# Tuning a nanobody against a DjlA N-terminal domain protein

The starting design is a 120-residue nanobody set against a largely helical surface of a co-chaperone DjlA N-terminal domain-containing protein from the Terrabacteria group.

Target: MLLSLLTRKEKLKFLDLVMHMVAVDGEPTEIEQRLLNIMLAEVGDSIIKEYTFTLSENLEETVNYFREASQSVKNIVYLSLLKVTMMDDFYNTTEHIFLEEMRLEFSISDFKKKQLMRLVYNERDLRERAKRVVSN

Starting nanobody: QVQLVETGGGLVQAGGSLRLSCAASGNIRSLYVMGWFRQAPGKQRELVAAIGYLGVTYYADSVKGRFTISRDNTKGSVYLQMNSLKPEDTAVYYCAANALDPDGSYRQYWGRGTQVTVSS

This is the structural model for those sequences.
Amino acid sequence: MLLSLLTRKEKLKFLDLVMHMVAVDGEPTEIEQRLLNIMLAEVGDSIIKEYTFTLSENLEETVNYFREASQSVKNIVYLSLLKVTMMDDFYNTTEHIFLEEMRLEFSISDFKKKQLMRLVYNERDLRERAKRVVSN
Amino acid sequence: QVQLVETGGGLVQAGGSLRLSCAASGNIRSLYVMGWFRQAPGKQRELVAAIGYLGVTYYADSVKGRFTISRDNTKGSVYLQMNSLKPEDTAVYYCAANALDPDGSYRQYWGRGTQVTVSS
């Protein structure tokens, strides 16, 4: 996963951003479980031990951290947010609005968004094929 | 913590217009998504429109092109301009908002609702 290309501080701020996105319409325990699944899959145990699952700053402050980041970092963060929302095949309006606002904040064009979404769909399709192959 | 109060409901003839307002009080800097739901008698509550902090909007298909949502982040207010009203739009309209509470969790807050009645 491309999250390994981020610095430790970028990974922690990414988790804050995911926590904002997931927490908007979820219960705290569900939020923590979703974040834990992401962290185990993408960021590693040392980050998990450091992260406190407590939002201490508002969304604008968290987004402001990434505004000065390279476009590559912004693209990686946005791709990772897409994967979080598409992992469970869940869609809700609040997460949709959040993602679209992050796209605009990160200066990601409609064309780039489509490219990144295709990567997420392709990865999901490969995972589903693999599940079917190993089940028989 | 946030309180939401709706105003602007009432009786209007079909084809008319109404503007709903919702004022938040309390920690208005904690607001993120704001929106409007409606519930007609005997039906489930449905999302009508929503708006993010940066102005990204959502509209239910039944109201696209007729309703416009907007917000004033400084006042913590959200508005619903309803044009070309139909009898099917008759419902109690509820303001809703997601807000980050001091304990670090987002919560959804609801107003008491305002009646909109569209006569034929």

Numbering is sequential along each chain and follows no antibody scheme. All three binding loops take part. In CDR1, Y32 lies against target V24, L59 and F98. In CDR2, the backbone of residues 53 to 56 hydrogen-bonds to target E101. In CDR3, Y106 covers target H20, A23 and V24.

All structures and binding effects here are computed and would need confirming by experiment. Each variant is built on and compared with the best design so far, called the template.

## N98S

In CDR3, N98 rests against target V24. With serine there, the predicted interface is worse than the template's. S98 hydrogen-bonds to the backbone of target V24 but gives up the packing, which suggests that the bond does not repay the shorter reach. The template keeps N98.

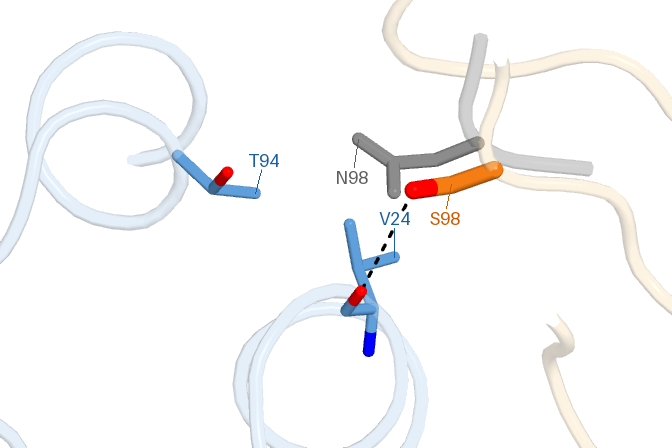
N98S beside target V24 and T94, with the old side chain gray, the new one orange and target residues blue. These views use one predicted model apiece and draw its polar contacts as dashes; some don't hold up in repeat predictions, and the text doesn't count them.

## L54N/V56Y

Binder L54 touches target E101 and E105, while its CDR2 neighbor V56 touches target I97, E100 and E101. Mutating both leaves the nanobody a far weaker predicted binder. No reliable bound arrangement emerges. Polarity at 54 or bulk at 56 could be responsible, and neither mutation is kept.

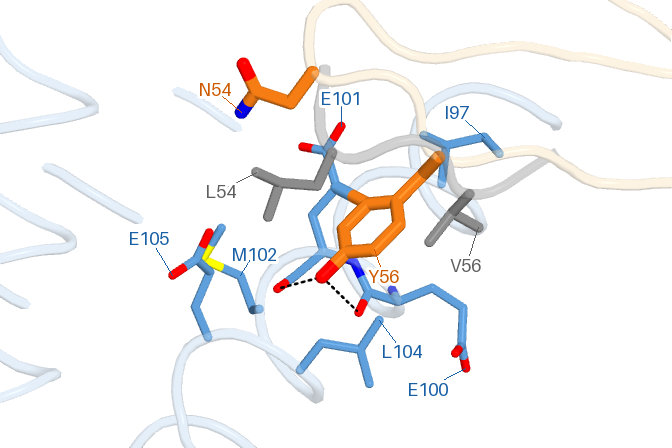
L54N/V56Y with target I97, E100, E101 and E105.

## Y58L

Y58, in CDR2, leans on target T93. With leucine, computed binding falls far below the template's. Yet L58 touches target T93, H96 and I97, and contacts appear elsewhere too, so the contacts do not explain the loss. The flat aromatic ring may matter, and Y58 stays.

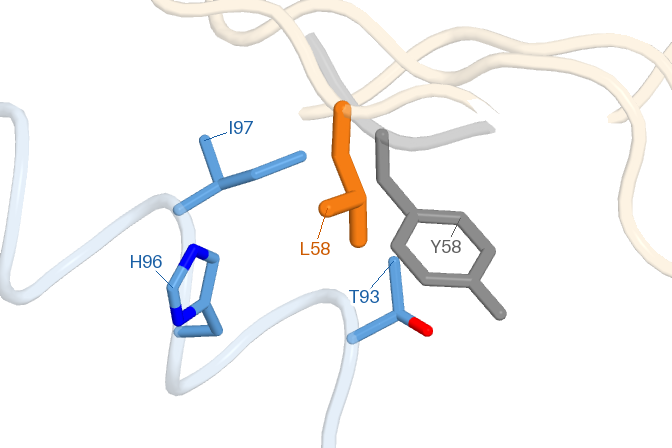
Y58L with target T93, H96 and I97.

## V56G

This mutation removes the side chain that binder V56 sets against target I97, E100 and E101. Relative to the template, V56G is predicted to bind far worse. The nanobody can no longer be placed with confidence. Glycine offers no side-chain packing and adds flexibility, which may loosen the backbone that holds target E101. V56 is retained.

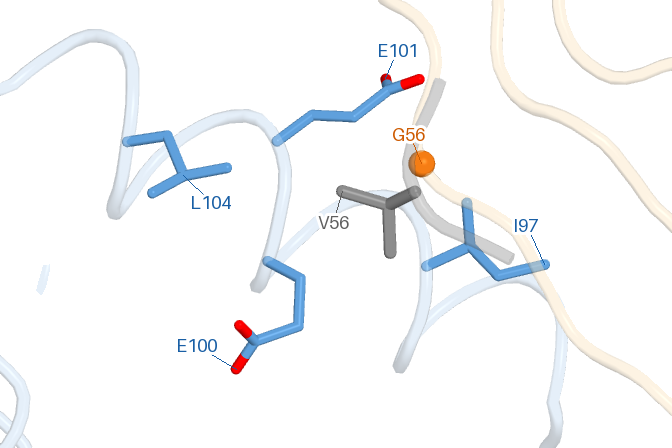
V56G with target I97, E100, E101 and L104.

## L54H

Binder L54, lying against target E101 and E105, now changes alone. The thing to know about L54H is that it greatly weakens the modelled interaction. There is no dependable structure to inspect, but histidine is polar, like the asparagine tried earlier. Despite the nearby glutamates, this position seems to need a nonpolar side chain. The template is unchanged.

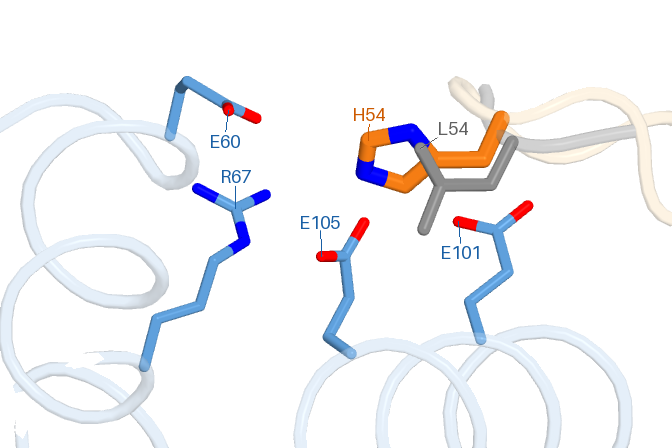
L54H with target E60, R67, E101 and E105.

## Y32A/Y106W

Binder Y32 contacts target V24, L59 and F98 and hydrogen-bonds to E101. Binder Y106 contacts target H20, A23 and V24 and hydrogen-bonds to H20. The variant's computed interface is far worse than the template's.

A32 makes no lasting contact. W106 touches target H20, A23 and L55 but lacks the hydrogen bond, and a new bond from binder R29 to the target L55 backbone does not compensate. Losing the ring at 32 is a plausible cause, though either mutation could contribute. Both are dropped.

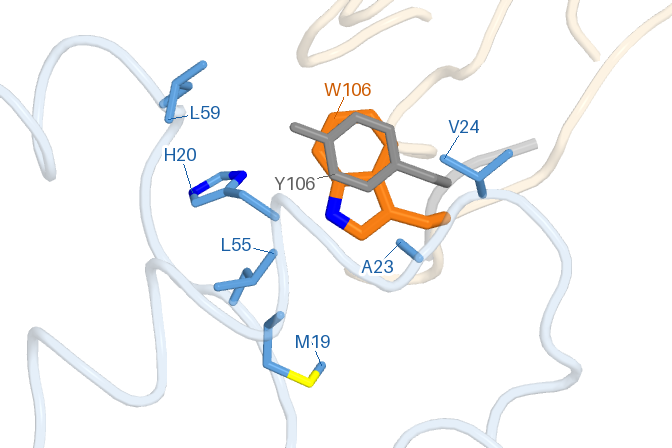
Y106W with target H20, A23, V24 and L55.

## Y58F/S105R

Binder Y58 sits on target T93, while S105 in CDR3 has no consistent partner. These mutations leave the nanobody about as good a binder in the prediction. F58 still meets target T93, R105 reaches target P28, and binder Y106 adds target L55. Unless opposing effects cancel, position 58 seems to need its ring more than its hydroxyl, which fits the leucine result. The template stays as it is.

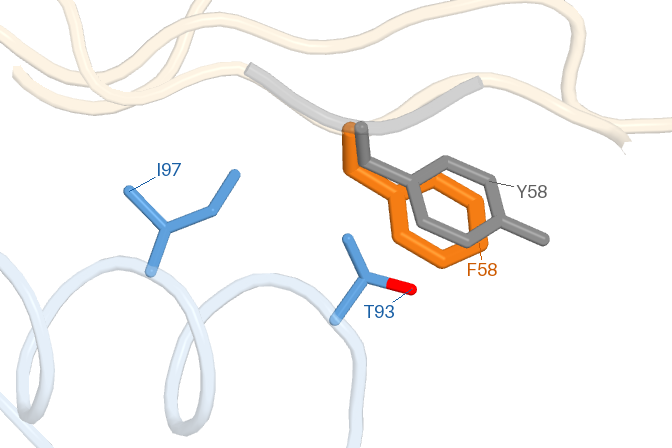
Y58F with target T93 and I97.

## G52L/N98D

G52 in CDR2 only grazes target I97 and E101, and binder N98 lies against target V24. With this pair, predicted binding is sharply down from the template. No convincing complex is found. Leucine may crowd CDR2, or aspartate may bring an unpaired charge beside a nonpolar residue. The two effects cannot be separated, and neither mutation goes forward.

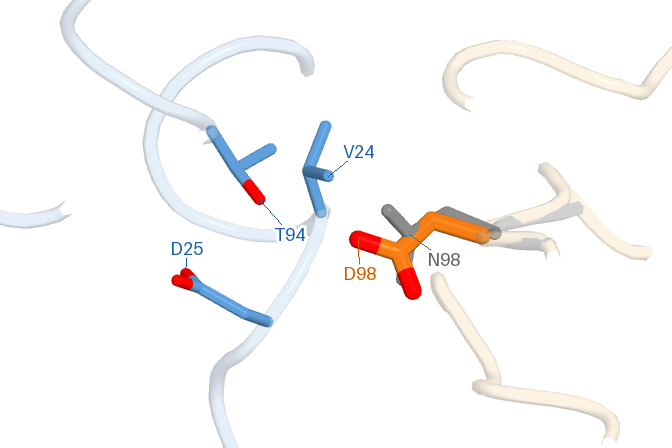
N98D with target V24, D25 and T94, the variant superimposed on the template's pose.

## Y53R/L54I

Binder Y53 and L54 both hydrogen-bond to target E101 through their backbone, and the leucine also touches target E101 and E105. Relative to the template, Y53R/L54I is expected to bind better.

Both backbone bonds survive. R53 forms salt bridges with target E60 and E105, although it also approaches the like charge of target R67. I54 stays nonpolar and adds target L104. Charge pairing on this acidic patch is an appealing explanation, but the added packing may share the credit. This variant becomes the template.

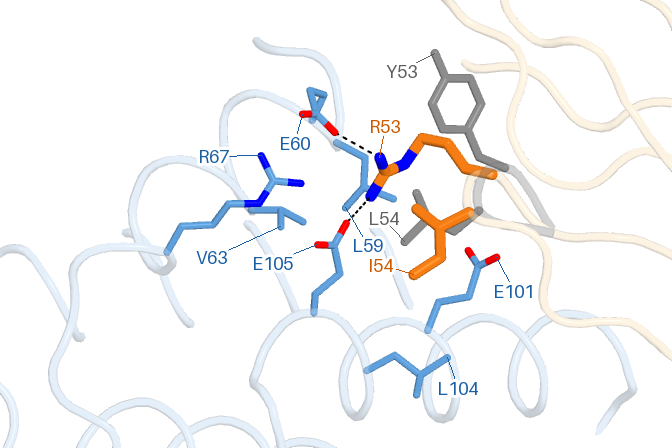
Y53R/L54I with target E60, R67, E101, L104 and E105.

## I54F

Binder I54 now contacts target E101, L104 and E105. The main point about I54F is that it strengthens the predicted interaction. F54 keeps the backbone bond and settles among target L59, E60, V63, E101, M102 and E105, spanning two helices. The larger nonpolar ring probably fills the space between them better, using the glutamates' carbon stems as well as the hydrophobic residues. I54F joins the template.

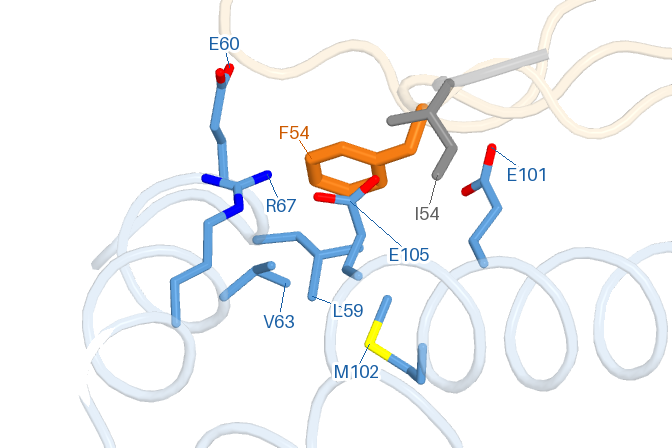
I54F with target L59, E60, V63, E101, M102 and E105.

## Y32H

In the current template, Y32 touches target V24, L59, F98 and E101, hydrogen-bonding to the last. With histidine, the computed interface is better than the template's.

H32 keeps target V24, L59 and F98 but bonds to the backbone of target H20 instead. Elsewhere, binder Y58 gains contact with target I97 as binder V33 loses it, and binder G104 forms a backbone-to-backbone hydrogen bond with target L55. A smaller ring may let the loops settle better while preserving packing that alanine cannot supply. Y32H is carried forward.

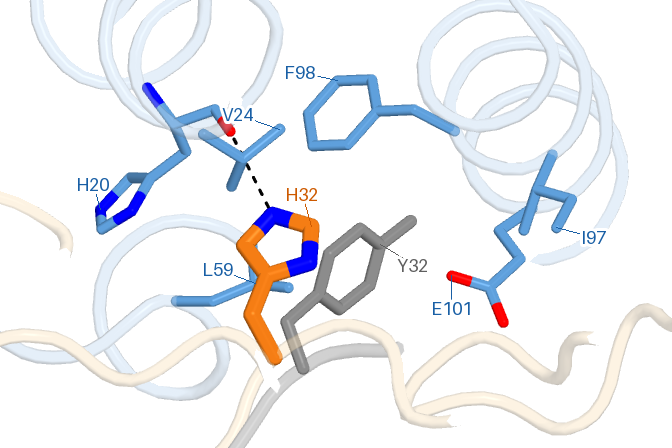
Y32H with target H20, V24, L59, F98 and E101.

## Y106D

Binder Y106 hydrogen-bonds to target H20 and lies across H20, A23, V24 and L55. Y106D leaves the design a much weaker predicted binder. D106 finds no stable partner. Binder H32 loses target F98 and binder G104 loses its backbone bond, although new contacts include a salt bridge from binder R29 to target E61. A short, charged side chain probably cannot cover this mostly nonpolar patch. Y106 stays.

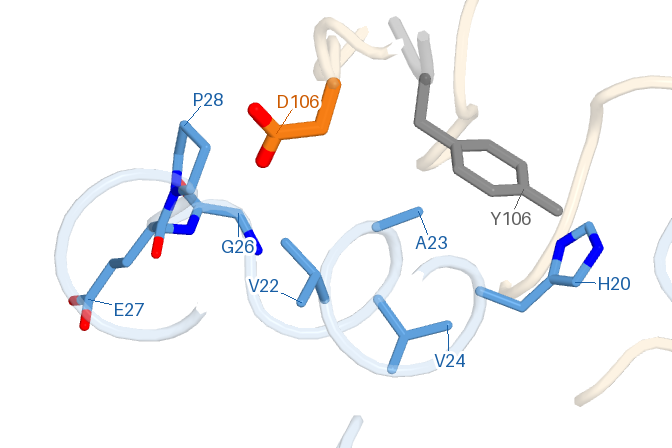
Y106D with target H20, A23, V24 and E27.

## G52N/Y106A

Binder G52 only skims target I97 and E101, whereas binder Y106 covers the patch around target H20. With both mutated, modelled binding drops far below the template's. The binding geometry is too uncertain to read contacts from. Losing the tyrosine ring is probably costly, and asparagine may also crowd CDR2. The variant is set aside.

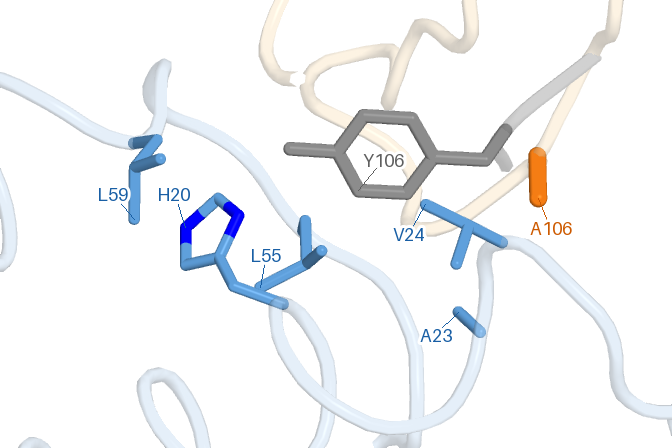
Y106A with target H20, A23, V24 and L55, the variant overlaid on the template's pose.

## V56F/Y106T

Binder V56 rests on target I97, E100 and E101, and binder Y106 on target H20, A23, V24 and L55. Relative to the template, V56F/Y106T is predicted to bind far worse. Again no trustworthy placement emerges. Phenylalanine may be too large at 56 and threonine too small at 106, but their shares of the loss are unknown. Neither is adopted.

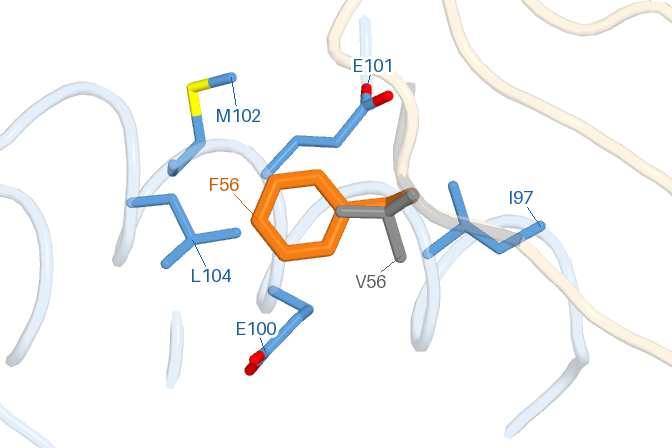
V56F with target I97, E100, E101 and L104, the variant superimposed on the template's pose.

## G52Y

Binder G52, in marginal contact with target I97 and E101, now changes by itself. What matters about G52Y is that it severely weakens the computed interaction. The nanobody sits differently, with Y52 touching target M19 and hydrogen-bonding to target T52. The original arrangement probably has little room for a side chain here, consistent with the leucine and asparagine variants. The template keeps G52.

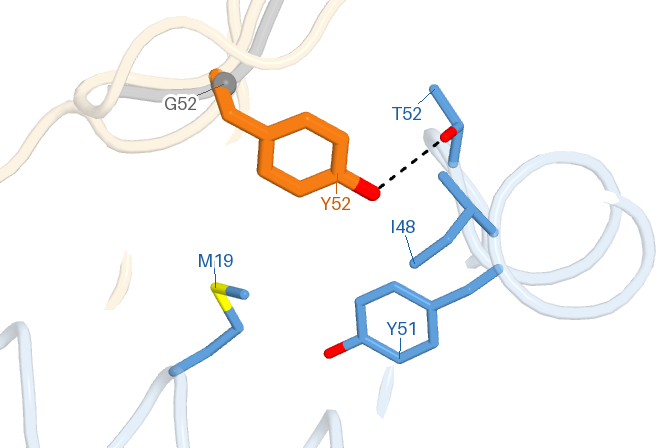
G52Y with target M19, I48, Y51 and T52, the template overlaid on the new pose.

## The final design and what the target wants

The best design carries Y32H/Y53R/L54F and is predicted to bind far better than the start, with a confidently modelled interface.

Final nanobody: QVQLVETGGGLVQAGGSLRLSCAASGNIRSLHVMGWFRQAPGKQRELVAAIGRFGVTYYADSVKGRFTISRDNTKGSVYLQMNSLKPEDTAVYYCAANALDPDGSYRQYWGRGTQVTVSS

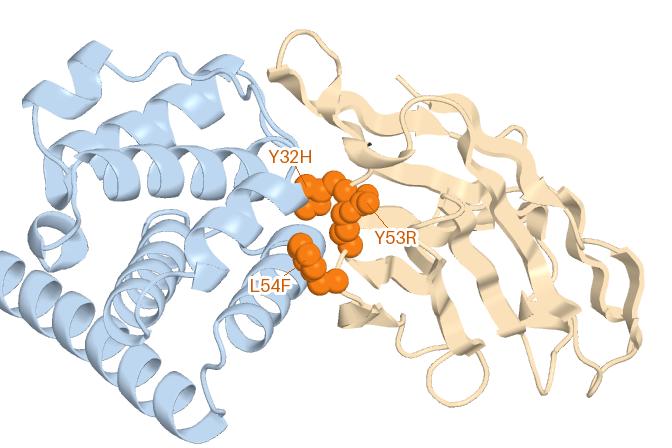
The final complex, with the target pale blue, the binder pale orange and side chains that differ from the start as orange spheres.

The predictions favor a CDR2 whose backbone, from 53 to 56, holds target E101. Around that anchor they favor a large nonpolar side chain at binder 54, with phenylalanine the best tried, along with compact valine at 56, an aromatic ring at 58 and glycine at 52. Arginine at binder 53 pairs with target E60, though its benefit is never isolated.

In the other loops, they favor histidine at binder 32, which combines packing with a bond to the target's backbone. They also favor asparagine at binder 98 against target V24, and tyrosine at binder 106 across target H20, A23, V24 and L55.

They argue against polar residues at binder 54, glycine at 56, leucine at 58, small or charged replacements at 106, and added bulk at 52. Aromatic rings at 56 and alanine at 32 also look unfavorable, although that evidence comes only from paired mutations.